The starting design was an 82-residue minibinder whose first strand lay alongside a strand of its target, a phosphoesterase from Bacteroidota.

Target sequence: MKIGIISDTHNFLPDTAERYLKKCDEIWHAGDIGSLDLLNKIKNISFTRAVSGNIDGEIVRSEVNEFEFFKIKNIKILIIHIAGKIKVYNAKTRNLIRKNKPDILVCGHSHILKVANDEKFNLLYINPGAAGKVGFQREKTMIIFNIKKRIEDMQVIKLYK

Starting binder sequence: GKKGKYKADIFPYTFIDDETGSITLHVEVSLYSEDDETEKPKYYNLKNIKEEDLKELLKLAEKIKEGDEEALEKLEKIIEKQ

Folding the sequences together gives this model.
């Protein structure tokens, strides 16, 4: 199963990102989507799991939750836009981690690409970086990987402006 | 000991520049104390790493877990080379 992860699109989806997402079985969007039109565009590409971010308005928030917890095979995933600093997290995220014990935590908000193990909470921390035009980050990114017994073949894709 | 127990996590990923077609190996390194939770973890992103250097990083991470101070110094030297 091939997964595409994007975040912080802020109402702009690069053509590069769309090309890669078309190859994915599922799309995970870690928030700051930007509009209902963009959310629907992404849903039309492939099965989408999305959460709201801090810039998302009432219309988008009516269609998505603030966090998503789900399983693919035996892998537990938590998606939440604002997670806080790795290994510390904010109170809401820390409570969700303790309750659900995810194997993977996906977040956004900082626009900073980061993939690292968190051995304190026994999870893989993923921030795919920002895919959209908003922010001061020079590189725009997304992540693709395969889920089998575990995550395999992780690729970070540098996107066009 | 107070200064002697560390862990290094090594997470490799492929980095693809879709504009140029460039494909490189990147490695996230997390270095943290296992016996002093007040010491802040250090995070490094190593870009364009050779496969042999990844194998060395993985080997060093195992030795660091066992308390090998020379392995920790070697790991830090590899990071500084970036």
């Amino acid at each position: 199963m091939k997964i595409g992860i994007i975040s912080d699109t802020h109402n702009f989806l690069p053509d590069t990102a769309e090309r890669y997402l078309k190859k994915c079985d599922e799309i995970w969007h870690a928030g700051d989507i930007g509009s209902l039109d963009l959310l629907n565009k992404i849903k039309n590409i492939s099965f989408t799991r999305a959460v709201s971010g801090n810039i998302d308005g009432e219309i988008v928030r009516s269609e998505v939750n603030e966090f998503e917890f789900f399983k693919i095979k035996n892998i537990k995933i938590l998606i939440i836009h604002i997670a806080g600093k790795i290994k510390v997290y904010n109170a809401k995220t820390r409570n969700l981690i303790r309750k659900n014990k995810p194997d993977i935590l996906v977040c956004g908000h900082s626009h900073i690409l980061k993939v690292a193990n968190d051995e304190k909470f026994n999870l893989l921390y993923i921030n795919p970086g920002a895919a959209g035009k908003v922010g001061f980050q020079r590189e725009k990114t997304m992540i693709i990987f395969n889920i089998k017994k575990r995550i395999e073949d992780m690729q970070v894709i540098k996107l066009y402006k | 000991g107070k200064k002697g127990k560390y862990k290094a996590d090594i997470f490799p990923y492929t980095f693809i520049d879709d504009e140029t077609g460039s494909i490189t190996l990147h490695v996230e390194v997390s270095l943290y104390s296992e016996d002093d939770e007040t010491e802040k973890p250090k995070y490094y992103n190593l870009k364009n790493i050779k496969e042999e250097d990844l194998k060395e990083l993985l080997k060093l991470a195992e030795k660091i877990k066992e308390g090998d101070e020379e392995a920790l110094e070697k790991l830090e030297k590899i990071i500084e080379k970036q």

Every structure and outcome described here came from computation, and none from a measurement of binding.

Binder T14 and I16 joined the two strands through backbone hydrogen bonds to target M154, V156 and K158. Nearby, the binder's aromatic F11, Y13 and F15 covered a hydrophobic patch made of target V115, L124, M154 and V156. Salt bridges flanked this core, linking binder K7 to target E119 at one end, and binder D17 and D18 to target K158 and R19, respectively, at the other. From the binder's second and third strands, E28, Y32 and Y43 reached target V115, E119 and I86, respectively.

Each mutant was made from the working design, the best at that point, and compared with it. All replacements were in the binder.

## Mutant 1: E28N

E28N left predicted binding about the same. The glutamate, on the second strand, had rested against target V115, whereas the shorter, neutral asparagine hydrogen-bonded to that residue's backbone. A new hydrogen bond need not be a gain, since both partners give up bonds to water to form it. The starting design stayed in place.

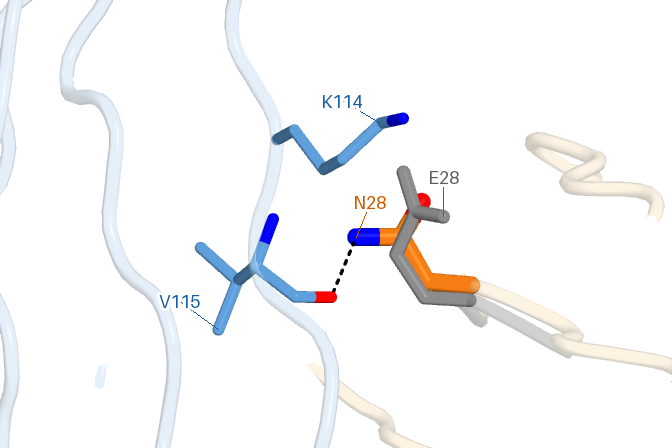
E28N near target K114 and V115, with the old side chain in gray, the new one in orange and target residues in blue. The close-ups each come from a single predicted structure, whose polar contacts are dashed; the discussion ignores those that don't recur across predictions.

## Mutant 2: D18E, Y32N

D18E with Y32N came out ahead in the prediction. In the loop after the first strand, binder E18 kept the salt bridge to target R19 and the hydrogen bond to Y20, left target T16, and added a backbone hydrogen bond with target K158. Its extra methylene may have let the backbone settle while the carboxylate still reached the target's helix.

On the second strand, binder N32 traded the tyrosine's contacts with target E119 for a hydrogen bond to target K87, and binder E28 gained contact with target A116. The credit could not be divided, and both replacements entered the working design.

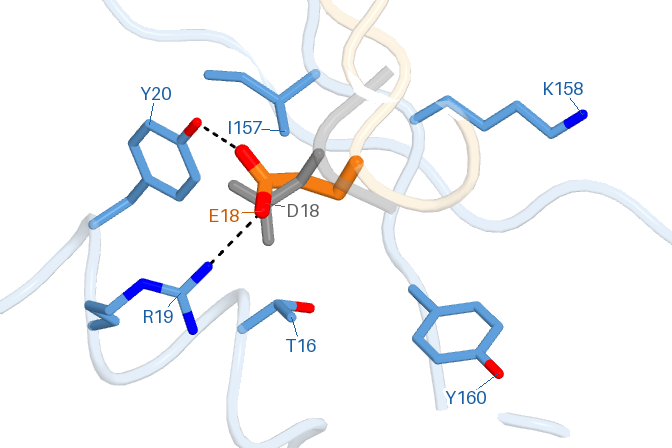
D18E among target T16, R19, Y20, I157, K158 and Y160.

## Mutant 3: K7F, I16L

The pair K7F and I16L was predicted to bind far worse and was dropped. The mutant could not be placed reliably on the target, so only the old contacts offered clues. Phenylalanine could not reproduce binder K7's salt bridge with target E119. Leucine, which generally favors strands less than isoleucine, may have disturbed the strand pairing or the fit against target Q155 and I157. Either replacement could have been responsible.

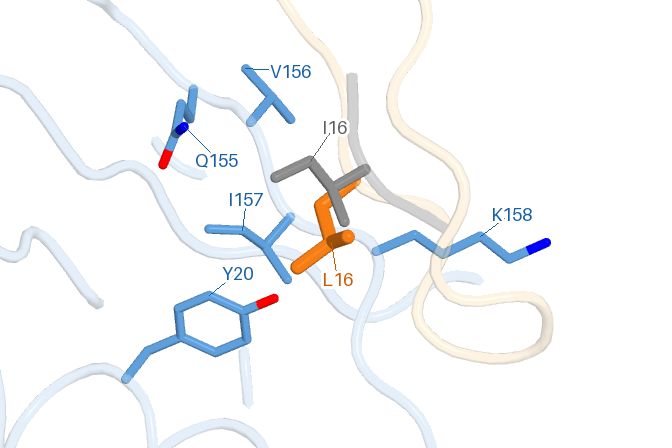
I16L laid onto the earlier design's pose, with target Y20 and Q155 through K158.

## Mutant 4: F15Q

F15Q was computed to be strongly unfavorable, and the phenylalanine stayed. Its ring had extended from the first strand onto target V156 and K158; with glutamine, no trustworthy bound arrangement emerged. Because this replacement came alone, the loss could be traced to one position. A polar amide was probably a poor substitute for a broad nonpolar surface over a valine and the hydrocarbon stem of a lysine.

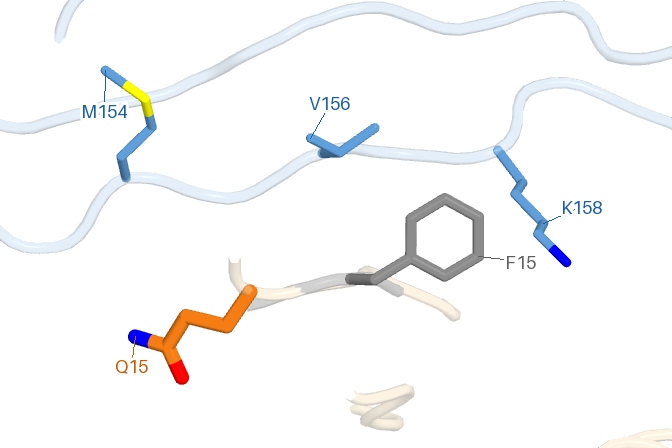
F15Q beside target M154, V156 and K158.

## Mutant 5: F11W, I16V

Together, F11W and I16V were expected to hurt binding, and neither was kept. The bulkier tryptophan still met target V115 and L124 but exchanged M154 for N117. Valine, one carbon smaller than isoleucine, preserved the backbone pairing and the contact with target I157 but no longer reached Q155. Binder E28 also lost target A116. Both replacements plausibly loosened the first strand's fit, though their effects could not be separated.

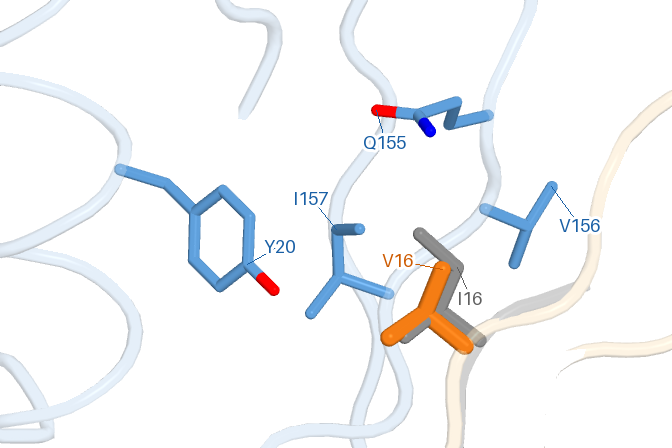
I16V with target Y20, Q155, V156 and I157.

## Mutant 6: T14I, L31I, D53S

The combination of T14I, L31I and D53S came out behind in the prediction and was set aside. Binder I14 retained the threonine's hydrogen bonds to target M154 and V156, which used only backbone atoms, and still touched target Q155. Binder positions 31, on the second strand, and 53, on the first helix, had no lasting contact with the target before or after. The contacts did not explain the loss.

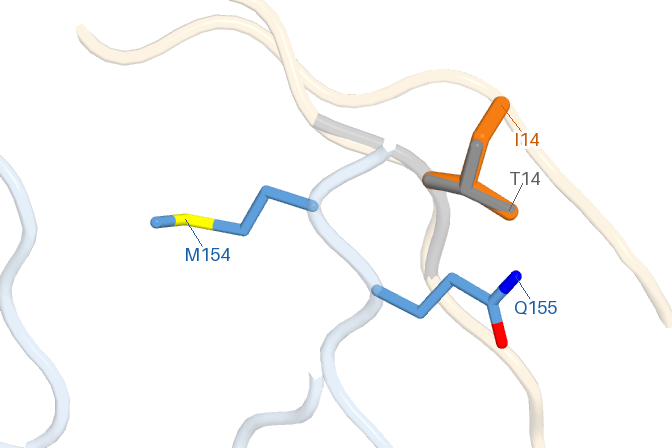
T14I next to target M154 and Q155.

## Mutant 7: Y43F

Y43F was predicted to bind better and joined the working design. On the binder's third strand, either ring sat against target I86 and A116, so the chemical difference was just the tyrosine's hydroxyl. Neither of those target side chains can hydrogen-bond, which suggested that a wholly nonpolar ring suited this spot better.

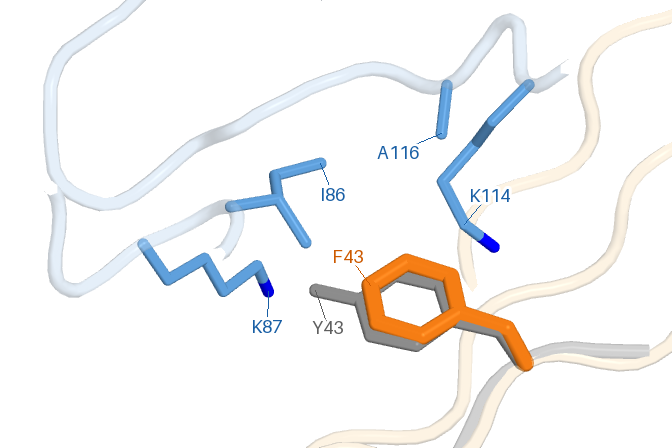
Y43F near target I86, K87, K114 and A116.

## Mutant 8: D9V, F11Y, D68S

With D9V, F11Y and D68S, the design was predicted to bind more weakly, so it was not carried forward. On the first strand, binder D9 had hydrogen-bonded to target N117; valine touched the same residue without that bond. Binder Y11 kept the phenylalanine's partners, target V115, L124 and M154, while binder loop position 68 stayed out of the interface. The missing hydrogen bond was a plausible cause, but it was not tested alone.

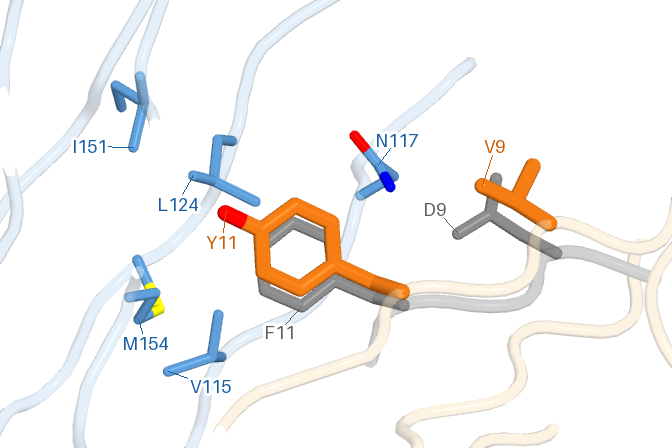
F11Y and D9V with target V115, N117, L124, I151 and M154.

## Mutant 9: F11Y, S30M, N32Y

As a group, F11Y, S30M and N32Y were computed to be favorable, and all three entered the working design. On the second strand, serine had made no consistent contact, but the longer, nonpolar methionine reached target I86 and A116, the patch already touched by binder F43. Binder Y32 leaned on target K87, replacing the asparagine's hydrogen bonds to target K87 and E119. Binder Y11 again kept the same hydrophobic partners.

Elsewhere, binder D9 gained contact with target A116 and a hydrogen bond to the backbone of target N117, and binder E37 formed a salt bridge with target K120. Binder E28 lost a salt bridge to target K114 and its contact with A116, while binder P41 left target K87. Fuller coverage by methionine was a reasonable explanation for the gain, but no single replacement could claim it.

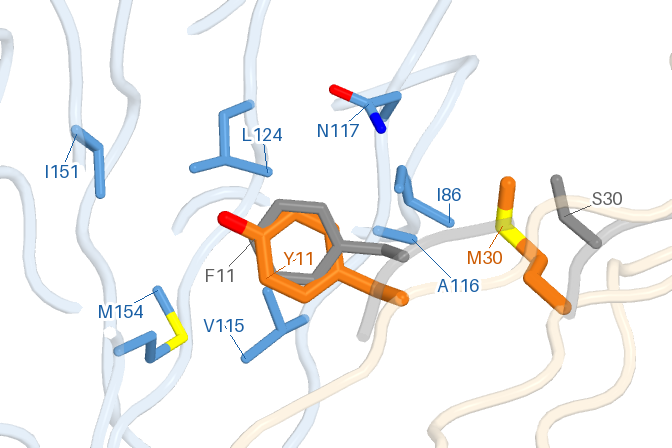
F11Y and S30M among target I86, V115, A116, N117, L124, I151 and M154.

## Mutant 10: E37P, D53L

E37P with D53L fell far behind in the prediction and was discarded. Proline removed the binder loop's salt bridge to target K120, and binder D9 and F43 both lost contact with target A116. Proline also restricts the backbone, so it may have shifted more than its own loop. Binder position 53 still did not engage the target, although an indirect effect of leucine on the fold remained possible.

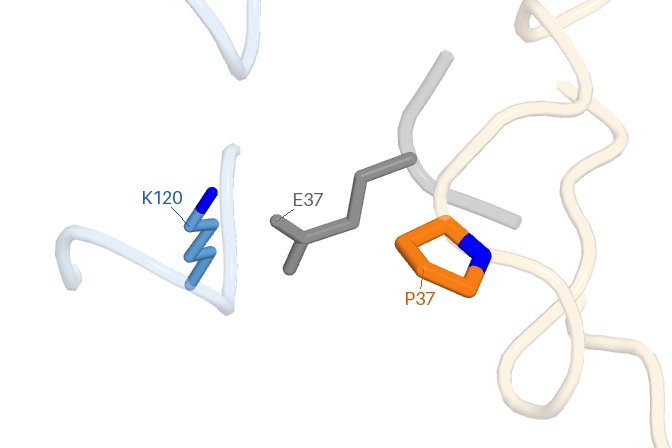
E37P and target K120.

## Mutant 11: K40E

K40E was computed to be roughly neutral and was not adopted. Lysine and glutamate both lay against target K85 from this binder loop. Reversing the charge beside a lysine might look attractive, but no salt bridge appeared, perhaps because these flexible side chains remained largely in water.

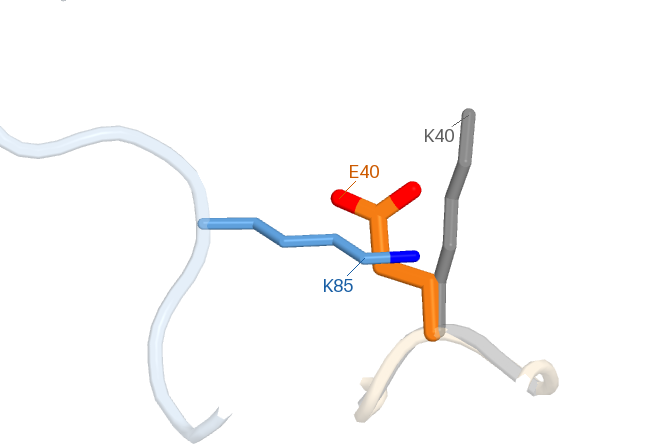
K40E beside target K85.

## Mutant 12: E73K

The prediction for E73K was about level with the working design, which stayed as it was. Neither side chain made regular contact with the target from the binder's second helix, consistent with a position whose charge mattered little to the interface.

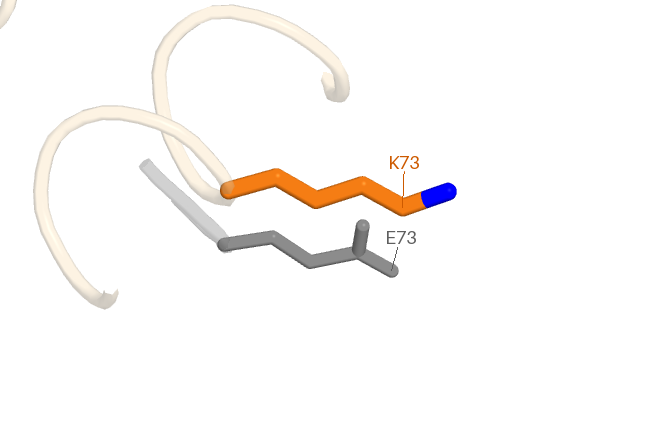
E73K, with no target residue close enough to be drawn.

## Mutant 13: D9V, D53L, K55S

D9V, D53L and K55S together were expected to hurt binding greatly and were rejected. Binder D9 had hydrogen-bonded to both the side chain and backbone of target N117 and touched A116. Valine kept only a nonpolar contact with target N117, and a new contact between binder M30 and target K87 did not compensate.

Binder helix positions 53 and 55 remained outside the interface. The lost hydrogen bonds offered the most direct explanation, in line with mutant 8. However, mutants 6 and 10 had also replaced D53 and fallen behind, so that position could not be cleared.

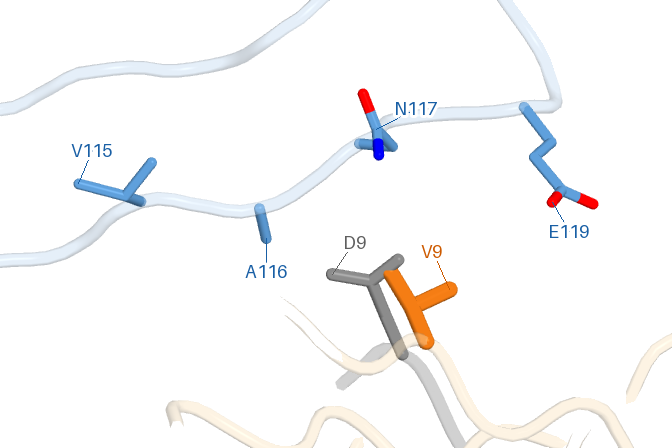
D9V near target V115, A116, N117 and E119.

## Mutant 14: K3P

K3P made little difference to predicted binding and was not retained. This loop position near the binder's amino terminus had no stable target partner as either residue. Proline's rigidity was presumably tolerated because the interface did not depend on this stretch.

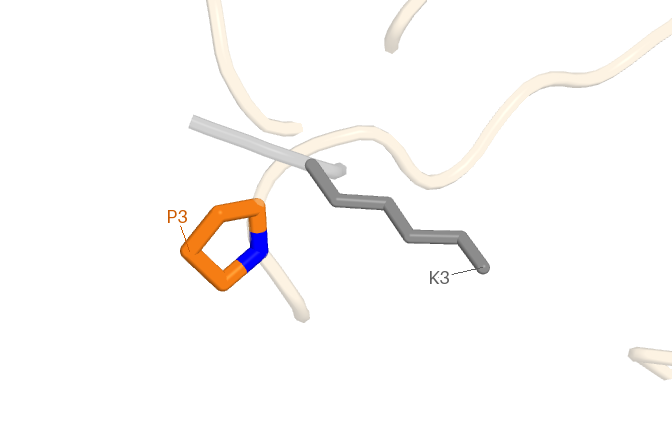
K3P, with no target residue within drawing range.

## Mutant 15: I23E

I23E was expected neither to help nor to hurt appreciably, and isoleucine stayed. Neither residue at this second-strand position engaged the target persistently. Binder T14 lost its contact with target Q155 at no evident cost, suggesting that this contact was dispensable while the backbone pairing held.

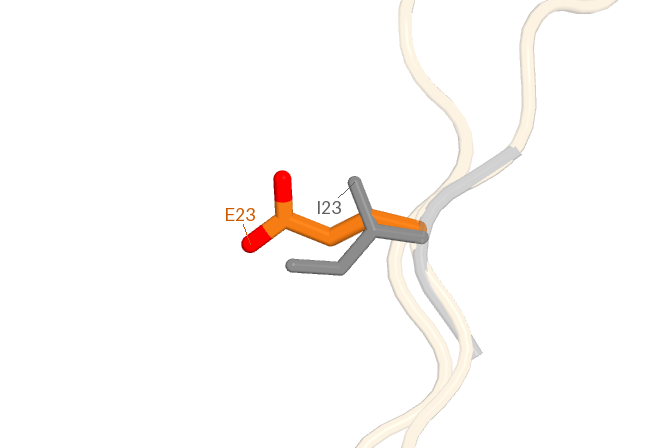
I23E, with no target residue near enough to show.

## Mutant 16: E28N, K40E, K63Q

Combining E28N, K40E and K63Q left the prediction essentially unchanged, and none was kept. Binder E28 had only grazed target L113, K114 and V115, while asparagine settled against V115 and again hydrogen-bonded to its backbone. Binder E40 stayed on target K85, and position 63 in the binder's first helix had no target partner. A salt bridge also appeared between binder K47 and target E139. Extra contacts alone thus did not guarantee better predicted binding.

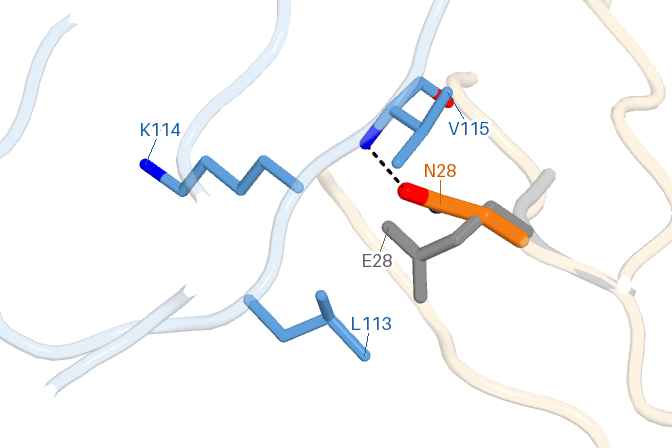
E28N alongside target L113, K114 and V115.

## Mutant 17: D17L, E28L, K40R

The mutant carrying D17L, E28L and K40R was predicted to bind much more weakly and was dropped. Its position on the target was too uncertain for new contacts to be read. At the end of the first strand, binder D17 had made a salt bridge to target K158 and a hydrogen bond to target Y160, neither possible for a leucine side chain. Binder positions 28 and 40 had tolerated other replacements, making D17L the leading suspect, although E28L and K40R were never tested separately.

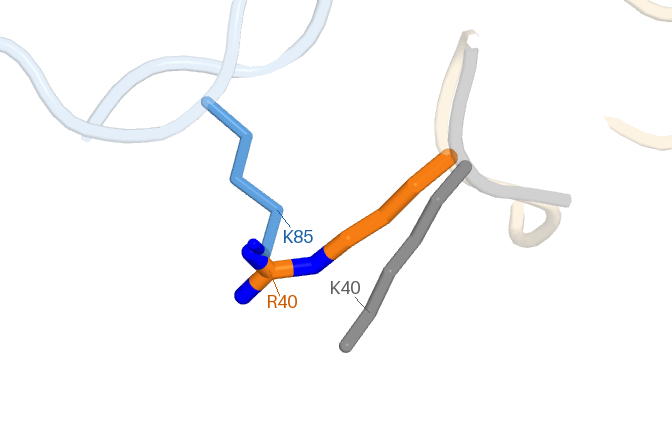
K40R laid onto the earlier design's pose, beside target K85.

## The final design

The best design overall was mutant 9, which came out far ahead of the start in the prediction and had a confidently modelled interface. It carried F11Y, D18E, S30M and Y43F, with position 32 back at its original tyrosine.

Final binder sequence: GKKGKYKADIYPYTFIDEETGSITLHVEVMLYSEDDETEKPKFYNLKNIKEEDLKELLKLAEKIKEGDEEALEKLEKIIEKQ

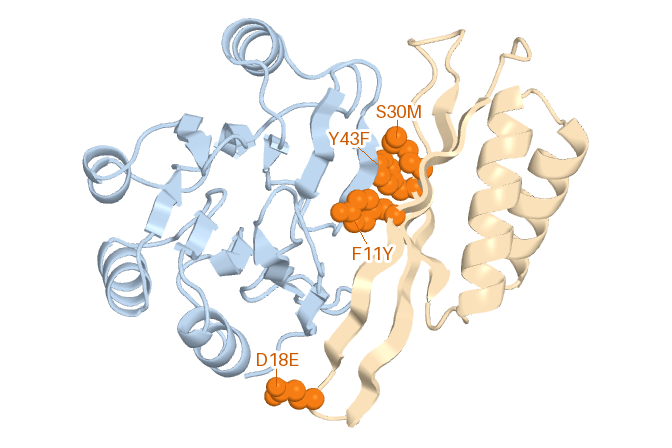
The whole final complex, with the target in pale blue, the binder in pale orange and side chains that differ from the start as orange spheres.

For this target, the predictions favored a binder strand that paired through positions 14 and 16 with the backbone of target M154, V156 and K158, while aromatic rings at binder positions 11, 13 and 15 covered the adjoining hydrophobic patch. They also favored nonpolar side chains, binder M30 and F43, over target I86 and A116. The evidence was cleanest for phenylalanine at 15 and 43, where single replacements settled the comparison.

Around that core, the favored design used acidic side chains with specific partners: binder D9 with target N117, D17 with target K158 and Y160, E18 with target R19 and Y20, and E37 with target K120. Binder K7 supplied the opposite charge for target E119.

The predictions argued most directly against exchanging binder F15 for a polar residue such as glutamine. With less certainty, because the replacements came in groups, they also argued against tryptophan at binder position 11, against replacing T14, I16 or D53, and against nonpolar residues in place of the binder's charged K7, D9, D17 and E37.